# Mutating a minibinder against an IS200-like transposase

The target is the Transposase IS200 like protein from Salinivirgaceae.

Target sequence: MNIQTQSIYHIIFSTLNDENTLVKNGQRVLFKYIWEHLKNKNCELLRINGTANHLHLAVNISPIIPLDALIKDIKQSSTDFIGESHLFPTFAGWQDGYTAFTHSFKEKKELIDYIKKQEEYHQKSTFEEEISQLIKMHGLA

Starting binder: QRKREKLTVEEFDREMERMAELLYRHYAKRHGGASPESYERFLREFRKMAPKYRKKAENGRFTYEDFLEMLEEFLDYLMKQ

A model of the two together, with the target as the first chain:
């Protein structure tokens, strides 16, 4: 019996105290590392992007991995990588916590487009405003 | 900011070895664990990238941008495996 699942999550988390430590030139390296890490966990990274202080991931997660465990693992693995490679010299870790929402397959394209446009989005809105709006959109506030 | 500063050849060689070990751990997980053969294959590919960056380090021209490019090349190799 084959297992066929599609569990799309929009995952968001920020640097410790929302500090701007993820310098632009190093972001692509971090994104590639996270892509490779998720592939090793049998999760499909649909899109990753971010700014100097936070990341957005769209991930089709494996049915055998709890969401909380996956996010903690991404944070720990990327922290170790950044530290050992010295990718971001001022990076002091990730902020505790995260925001995550499920999406249907029909919403996939719109989610990917939203994640692609993070620089444009934050020309008009702060990270705090973005989170407040997403929480409202997803019925948590 | 040690990656943006001038590196001696000895410092460059140490950083290359550290990076190889870091990325080999990730590679070995994907390929069923470590083995002498897989480590040598990984090192062979890793060493192919070293000459152009080592030359920049010898000439005092190895920058943070060079470091990022080098790290990205290592990850691209890893992602193909």
């Amino acid at each position: 019996m084959n297992i066929q699942t599609q569990s799309i999550y929009h995952i968001i988390f920020s640097t410790l105290n929302d500090e701007n430590t993820l310098v632009k030139n190093g972001q692509r390296v971090l994104f590639k590392y996270i892509w490779e890490h998720l592939k090793n966990k049998n999760c499909e990274l649909l899109r990753i992007n971010g700014t100097a202080n936070h990341l957005h991931l769209a991930v089709n997660i494996s049915p055998i991995i709890p969401l909380d465990a996956l996010i903690k693992d991404i944070k720990q693995s990327s922290t170790d990588f950044i530290g050992e490679s010295h990718l971001f010299p001022t990076f002091a870790g990730w902020q505790d916590g995260y925001t995550a929402f499920t999406h249907s397959f029909k919403e996939k394209k719109e989610l990917i487009d939203y994640i692609k446009k993070q620089e444009e989005y934050h020309q008009k809105s702060t990270f705090e405003e973005e989170i407040s709006q997403l929480i409202k959109m997803h019925g948590l506030a | 900011q040690r990656k943006r500063e001038k590196l001696t050849v000895e410092e460059f060689d140490r950083e290359m070895e550290r990076m190889a070990e870091l990325l080999y751990r990730h590679y070995a997980k994907r390929h069923g664990g470590a083995s002498p053969e897989s480590y040598e294959r990984f090192l062979r590919e890793f060493r192919k990238m070293a000459p152009k960056y080592r030359k920049k380090a010898e000439n005092g021209r190895f920058t943070y941008e060079d470091f990022l490019e080098m790290l990205e090349e290592f990850l691209d190799y890893l992602m193909k495996q």

Nothing here was measured: all structures and effects on binding are computed predictions.

## R2Y + L22Y + L75Y

Binder Arg2 has no steady contact, Leu22 rests against target Phe81, Glu84 and Ser85, and Leu75 against target Val29, Lys32 and Tyr33. This mutant is predicted to bind far less avidly than the starting design. It finds no reliable pose, perhaps because tyrosines crowd spaces that fit leucine.

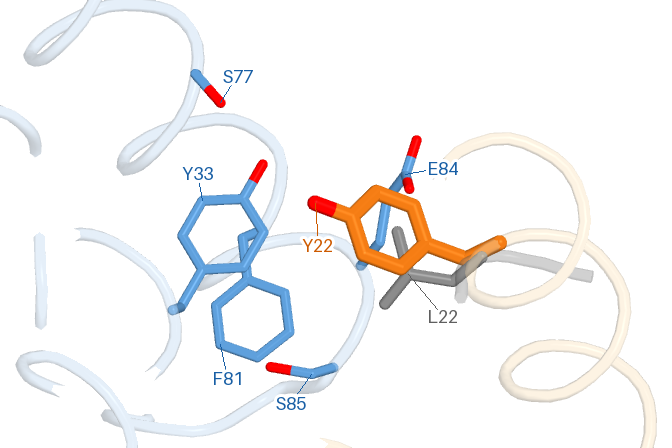
L22Y, laid onto the earlier pose, near target Phe81, Glu84 and Ser85, with the old side chain gray, the new one orange and target residues blue. Dashes in these pictures mark polar contacts in a single prediction; the discussion ignores those that don't recur across predictions.

## Y64H + L78H

Binder Tyr64 touches target Val23 and hydrogen-bonds to the Leu87 backbone; binder Leu78 meets target Glu36. Once both become histidine, the design is predicted to bind more weakly. Its placement is uncertain, but the shorter ring at 64 may serve the target loop less well.

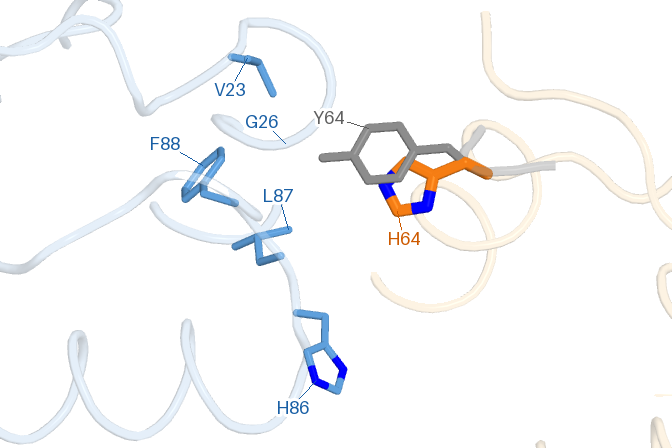
Y64H near target Val23, His86 and Leu87.

## E65D + L78H

Binder Glu65 only grazes target Asn25, while Leu78 lies against target Glu36. With these mutations, affinity is expected to decrease. The pose is again unresolved. L78H is common to this mutant and the previous one, making it a suspect, though it is never tested alone.

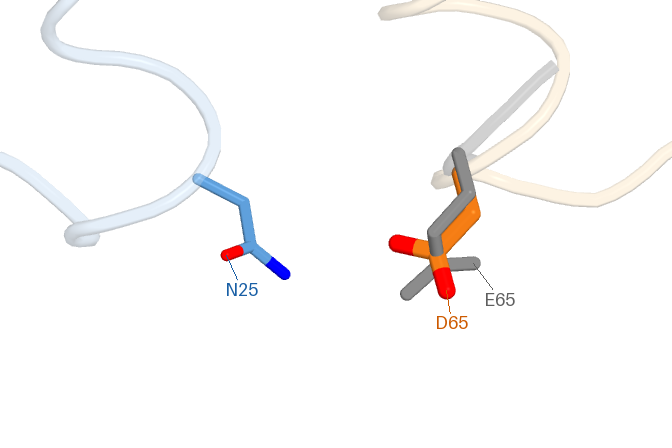
E65D beside target Asn25.

## R25N + H26T + L78K

Binder Arg25 forms a salt bridge with target Glu84. Binder His26 lies against target Tyr33, Glu36 and His37 and hydrogen-bonds to Asn40, and binder Leu78 touches that same glutamate. The substitutions sharply reduce predicted affinity. No dependable pose emerges; shortening residues 25 and 26 plausibly sacrifices both a charge pair and packing.

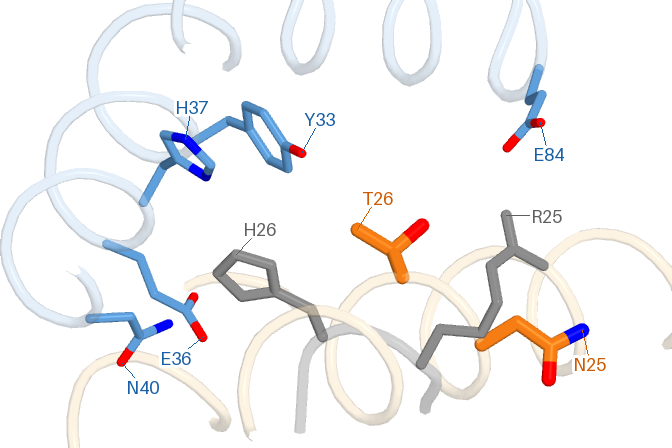
H26T and R25N near target Tyr33, Glu36, His37, Asn40 and Glu84.

## H26M + Y64R

Binder His26 sits among target Tyr33, Glu36, His37 and Asn40, and binder Tyr64 spans target Val23 and Leu87. The pair makes the binder stick more tightly in the model, and becomes the best design so far. Met26 keeps the packing without the Asn40 hydrogen bond, while Arg64 bonds to the target's His86 and Leu87 backbones. Arginine's long reach and hydrogen-bond donors suit exposed loop carbonyls, but either mutation could explain the gain.

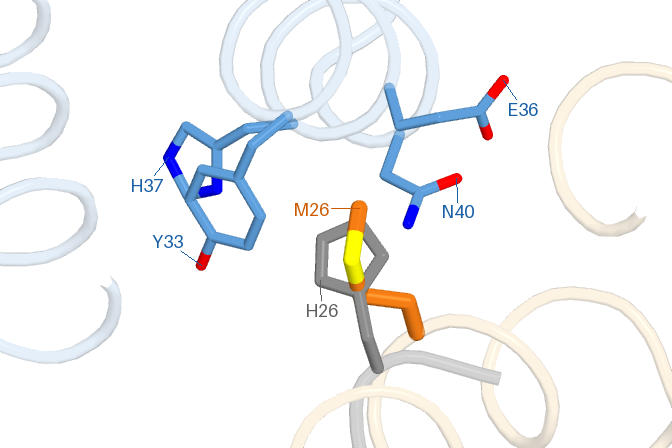
H26M among target Tyr33, Glu36, His37 and Asn40.

## E15D + M19G + R30Y

Binder Glu15 brushes target Glu84 and His86, Met19 touches target Ser85, and Arg30 pairs with target Glu36 and hydrogen-bonds to Asn40. The mutant is expected to bind far less avidly than the best design so far. The model cannot place it securely. Glycine may destabilize the first helix, and tyrosine cannot form a salt bridge.

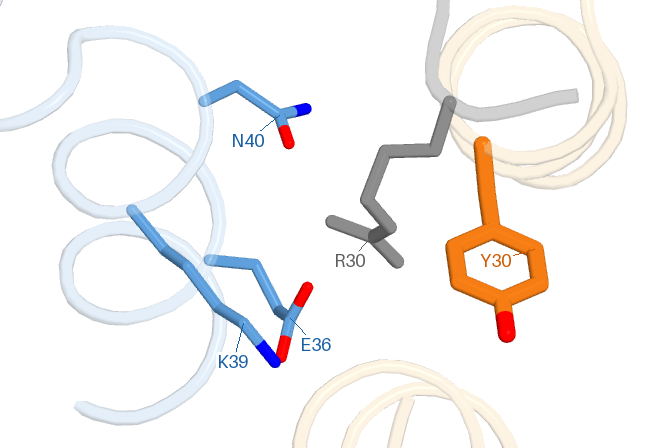
R30Y, laid onto the earlier pose, near target Glu36, Lys39 and Asn40.

## R30F + R64Q + M79Q

Binder Arg30 pairs with target Glu36, Arg64 holds the target loop backbone, and Met79 covers target Lys32, Trp35 and Glu36. Once these mutations are introduced, the modelled binder is weaker. Phe30 nestles against target Tyr33, Glu36, His37 and Asn40, but Gln64 hardly reaches the loop and Gln79 keeps only target Trp35. The new packing apparently cannot repay those losses and the missing salt bridge.

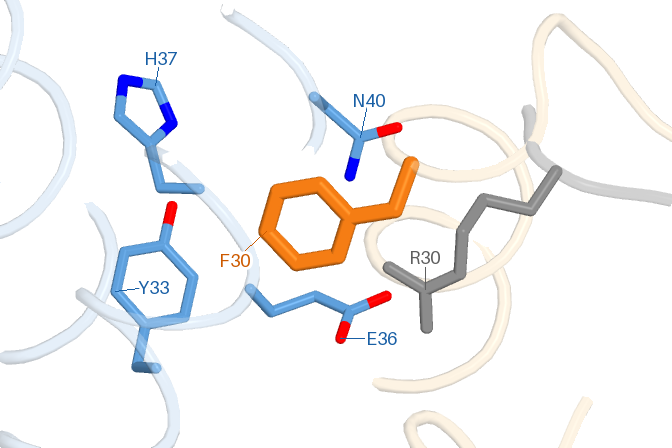
R30F near target Tyr33, Glu36, His37 and Asn40, with the old binder laid onto the new pose.

## M26W + R30Q + D76F

Binder Met26 contacts target Tyr33, Glu36 and His37, while Arg30 and Asp76 form salt bridges with target Glu36 and Lys32, respectively. Affinity is predicted to fall with these replacements. Trp26 hydrogen-bonds to target Tyr33 and Gln30 to target His37, but Phe76 finds no partner. Giving up both charge pairs likely outweighs the new bonds.

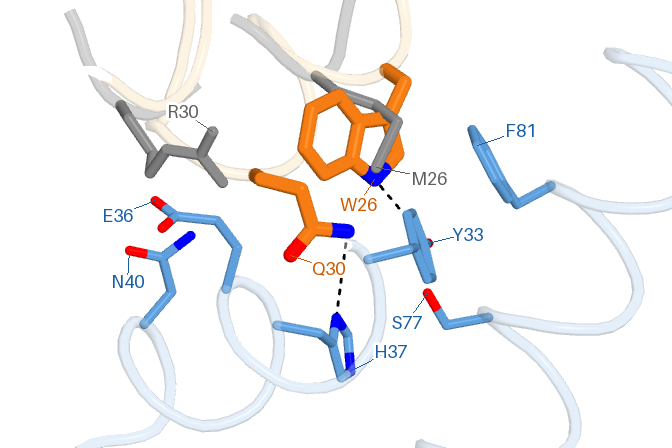
M26W and R30Q near target Tyr33, Glu36 and His37, with the old binder laid onto the new pose.

## R64N + E65I + L75A

Binder Arg64 bonds to the backbone of target His86 and Leu87, Glu65 has no lasting contact, and Leu75 rests against target Val29, Lys32 and Tyr33. The substitutions greatly reduce predicted affinity, leaving no trustworthy pose. Asparagine may be too short for the loop, and alanine probably leaves a hydrophobic gap.

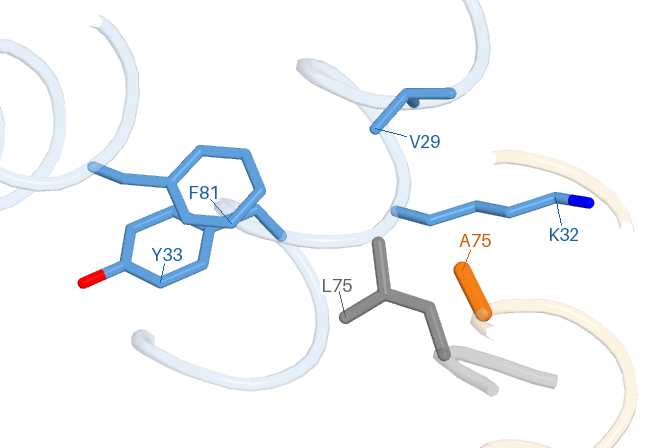
L75A near target Val29, Lys32, Tyr33 and Phe81.

## K29E + R30K + L68V

Binder Lys29 skims target Asn40, Arg30 pairs with target Glu36 but lies near the like-charged Lys39, and Leu68 touches target Asn25. These mutations are predicted to make the binder stick more tightly, and all are carried forward. Lys30 keeps the salt bridge without approaching target Lys39, Val68 meets target Leu87, and Glu29 has no steady partner in this pose. Reduced repulsion may help, as may the new hydrophobic contact.

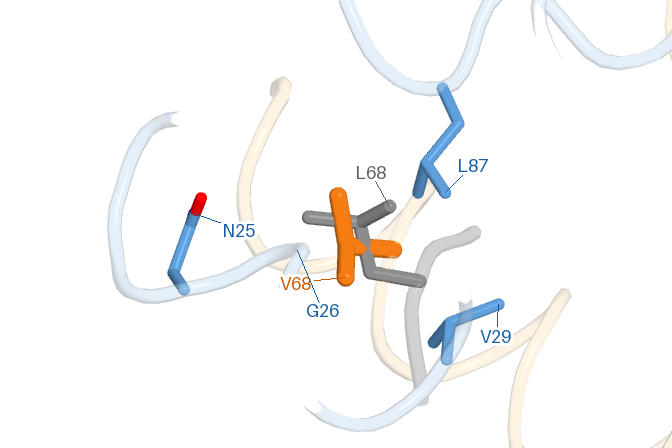
L68V near target Asn25, Gly26, Val29 and Leu87.

## R2L + R64H + M70L

Binder Arg2 and Met70 have no steady contacts; Arg64 bonds to the target's His86 and Leu87 backbones and touches Pro89. The mutant is predicted to bind less avidly than the best design so far. Neither leucine engages the target, and His64 keeps the bond to target Leu87 but not to His86. A looser grip on the loop is the simplest reading.

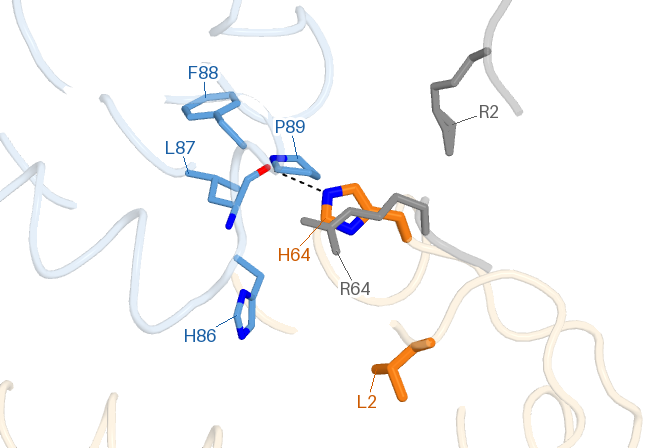
R64H and R2L, with target His86, Leu87, Phe88 and Pro89.

## F67T + E72L + L78F

Binder Phe67 lies against target Ser85 and His86, Glu72 forms salt bridges with target Arg28 and Lys32, and Leu78 now lacks a steady contact. Once mutated, the design is expected to be a much weaker binder. Thr67 and Phe78 touch nothing consistently, and Leu72 leans on target Arg28 and Val29. Leucine cannot balance the basic patch, which probably compounds the loss at 67.

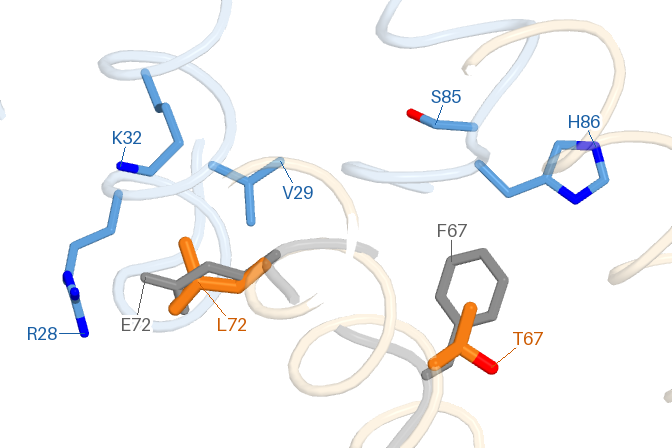
E72L and F67T near target Arg28, Lys32, Ser85 and His86.

## E15L + R25M + F67G

Binder Glu15 hydrogen-bonds to target His86, Arg25 pairs with target Glu84, and Phe67 covers target Ser85 and His86. With this combination, affinity is expected to drop steeply. Leu15 touches target Ser85, but Met25 and Gly67 disengage. Binder Arg18 takes over the salt bridge, so the missing ring, a glycine-weakened helix or the lost hydrogen bond may matter more.

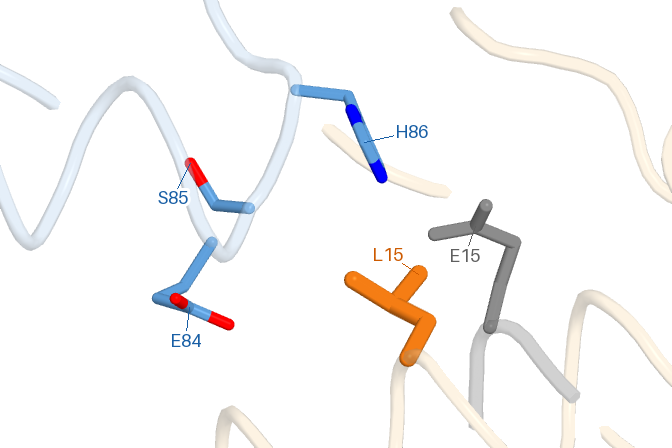
E15L near target Glu84, Ser85 and His86.

## K30R + R64L + M79L

Binder Lys30 pairs with target Glu36, Arg64 grips the target loop, and Met79 spans target Lys32, Trp35 and Glu36. The substitutions reduce computed affinity. Arg30 preserves the salt bridge, but Leu64 leaves the loop and Leu79 retains only target Glu36. Leucine seems to lack the hydrogen-bond donors needed at 64 and the reach needed at 79.

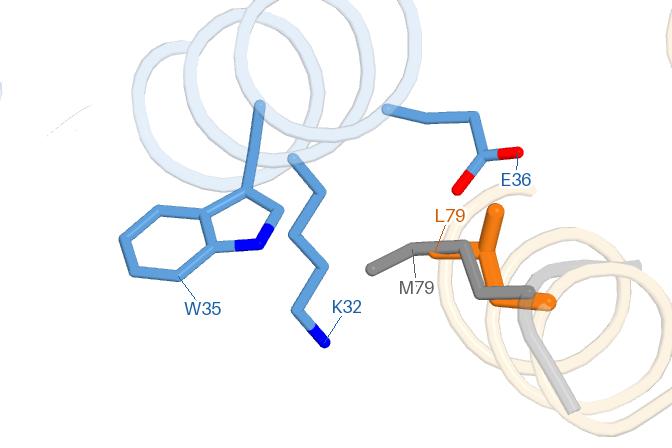
M79L near target Lys32, Trp35 and Glu36.

## L22I + F67H

Binder Leu22 contacts target Phe81, Glu84 and Ser85, and Phe67 contacts target Ser85 and His86. The pair is predicted to make the binder stick more tightly, giving a new best design so far. Ile22 stays against target Phe81 and Glu84, His67 hydrogen-bonds to the target's Ser85 backbone, and binder Met26 and Leu75 regain packing. Unlike threonine or glycine, histidine keeps a ring while offering a hydrogen bond, although isoleucine may share the credit.

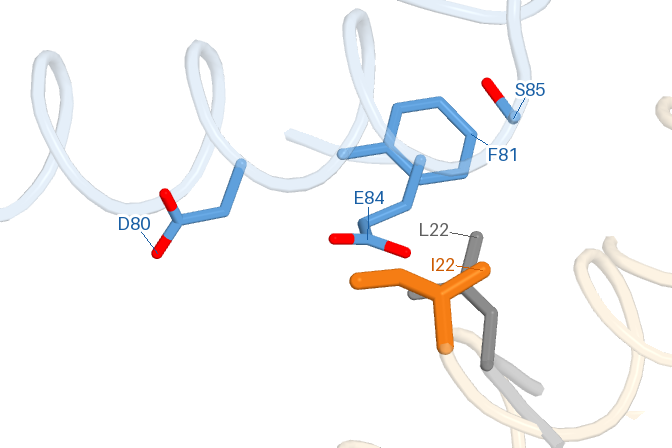
L22I near target Asp80, Phe81, Glu84 and Ser85.

## M19T + A34S + L43M

Binder Met19, Ala34 and Leu43 have no steady target contacts at this stage. The mutant is predicted to bind more avidly than the best design so far, and replaces it. Thr19 hydrogen-bonds to the target's Glu84 backbone and touches Ser85, while Ser34 and Met43 stay clear. Binder Arg18 gains a salt bridge with target Glu84, and Ile22 reaches target Tyr33 and Asp80. Threonine's hydroxyl may help seat the helix, but indirect effects of the other mutations remain possible.

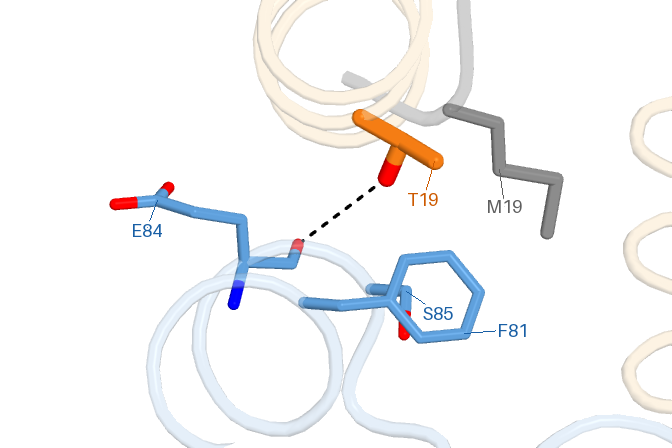
M19T near target Phe81, Glu84 and Ser85.

## K48R + R64H

Binder Lys48 makes no steady contact, while Arg64 now hydrogen-bonds to target Asn25 and the Leu87 backbone. Once both are replaced, the predicted binder is weaker. Arg48 stays off the interface. His64 holds target Leu87 and touches Pro89 but loses Asn25, suggesting it is too short to bridge them.

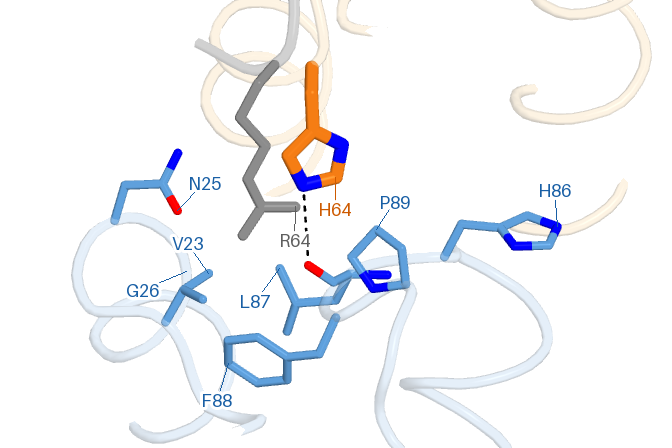
R64H near target Asn25, Leu87 and Pro89.

## V9L + R18K + R64H

Binder Val9 is off the interface, Arg18 pairs with target Glu84, and Arg64 links target Asn25 and Leu87. Affinity is expected to decrease with these mutations. Leu9 and Lys18 make no lasting contact, though binder Arg25 picks up the salt bridge. His64 again misses target Asn25, and binder Thr19 and Ile22 lose packing; either change could contribute.

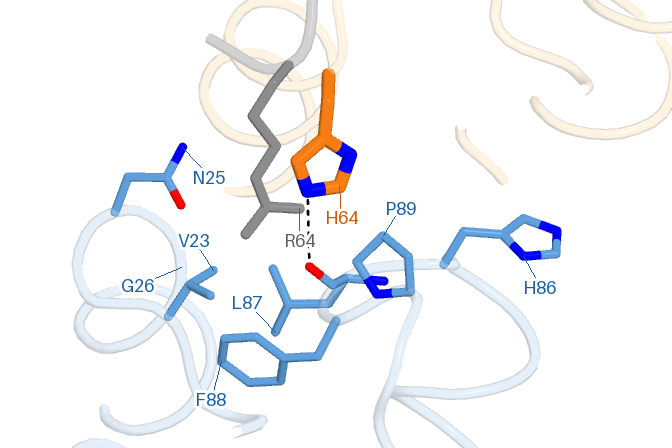
R64H with target Asn25, His86, Leu87 and Pro89.

## Q1E + E15F + L75F

Binder Gln1 has no steady partner, Glu15 hydrogen-bonds to target His86, and Leu75 rests against target Val29 and Tyr33. The substitutions reduce predicted affinity. Glu1 stays free, and Phe15 touches target His86 without the bond. Phe75 trades target Val29 for Lys32 and Glu36, while binder Met79 loses target Lys32 and Trp35, hinting that the ring displaces its neighbor.

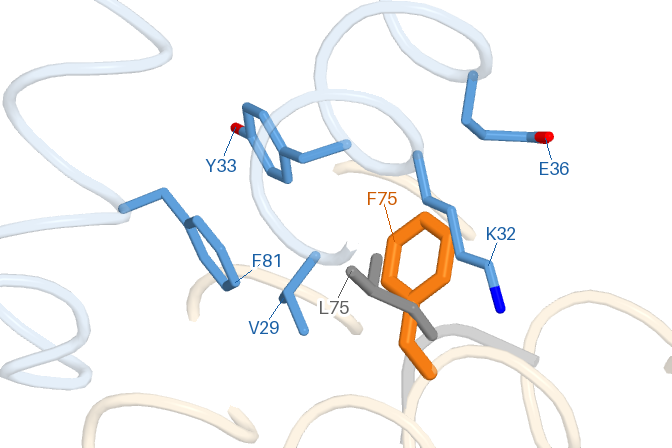
L75F near target Val29, Lys32, Tyr33 and Glu36.

## The resulting design

The best design overall carries M19T + L22I + H26M + K29E + R30K + A34S + L43M + Y64R + F67H + L68V. It is predicted to bind far better than the starting design, with a confidently modelled interface.

Final binder: QRKREKLTVEEFDREMERTAEILYRMYAEKHGGSSPESYERFMREFRKMAPKYRKKAENGRFTREDHVEMLEEFLDYLMKQ

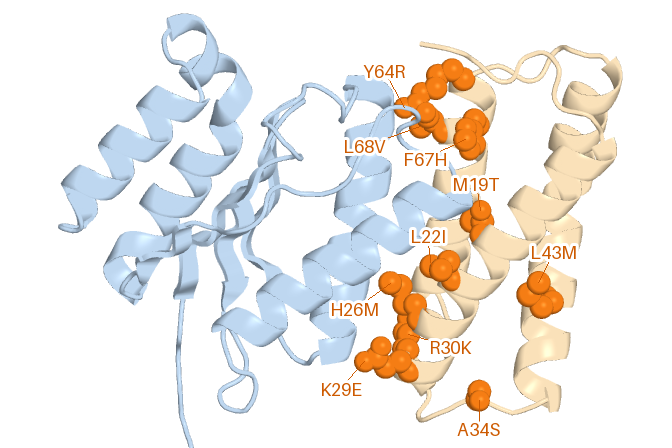
The final complex, with the target pale blue, the binder pale orange and side chains that differ from the start as orange spheres.

## What this target wants

The predictions favor binder helices 1 and 3 presenting a hydrophobic center with polar edges. Since mutations always came in groups, each preference is an inference.

In the center, medium-sized nonpolar side chains fit: binder Ile22, Leu23, Met26 and Leu75 around target Tyr33, reaching Phe81 and Val29, with Met79 across target Lys32, Trp35 and Glu36. Binder Val68 and Leu71 add packing near target Asn25 and Leu87.

Around target Glu84 to Leu87, hydrogen bonding is favored, with binder Thr19, His67 and Arg64 engaging the backbone and Glu15 engaging target His86. Every mutant that replaces Arg64 has lower predicted affinity.

Charges should be complementary: binder Glu72 and Asp76 at the target's Arg28 and Lys32 patch, Lys30 opposite target Glu36, Arg18 opposite target Glu84, and Glu29, which ultimately pairs with target Lys41.

The predictions argue against large aromatics at binder positions 22, 26 and 75, alanine at 75, glycine in the contact helices, and trading salt bridges for neutral side chains. Binder Leu78 is also best left alone: every mutant that changes it fares worse, for reasons its sparse contacts do not explain.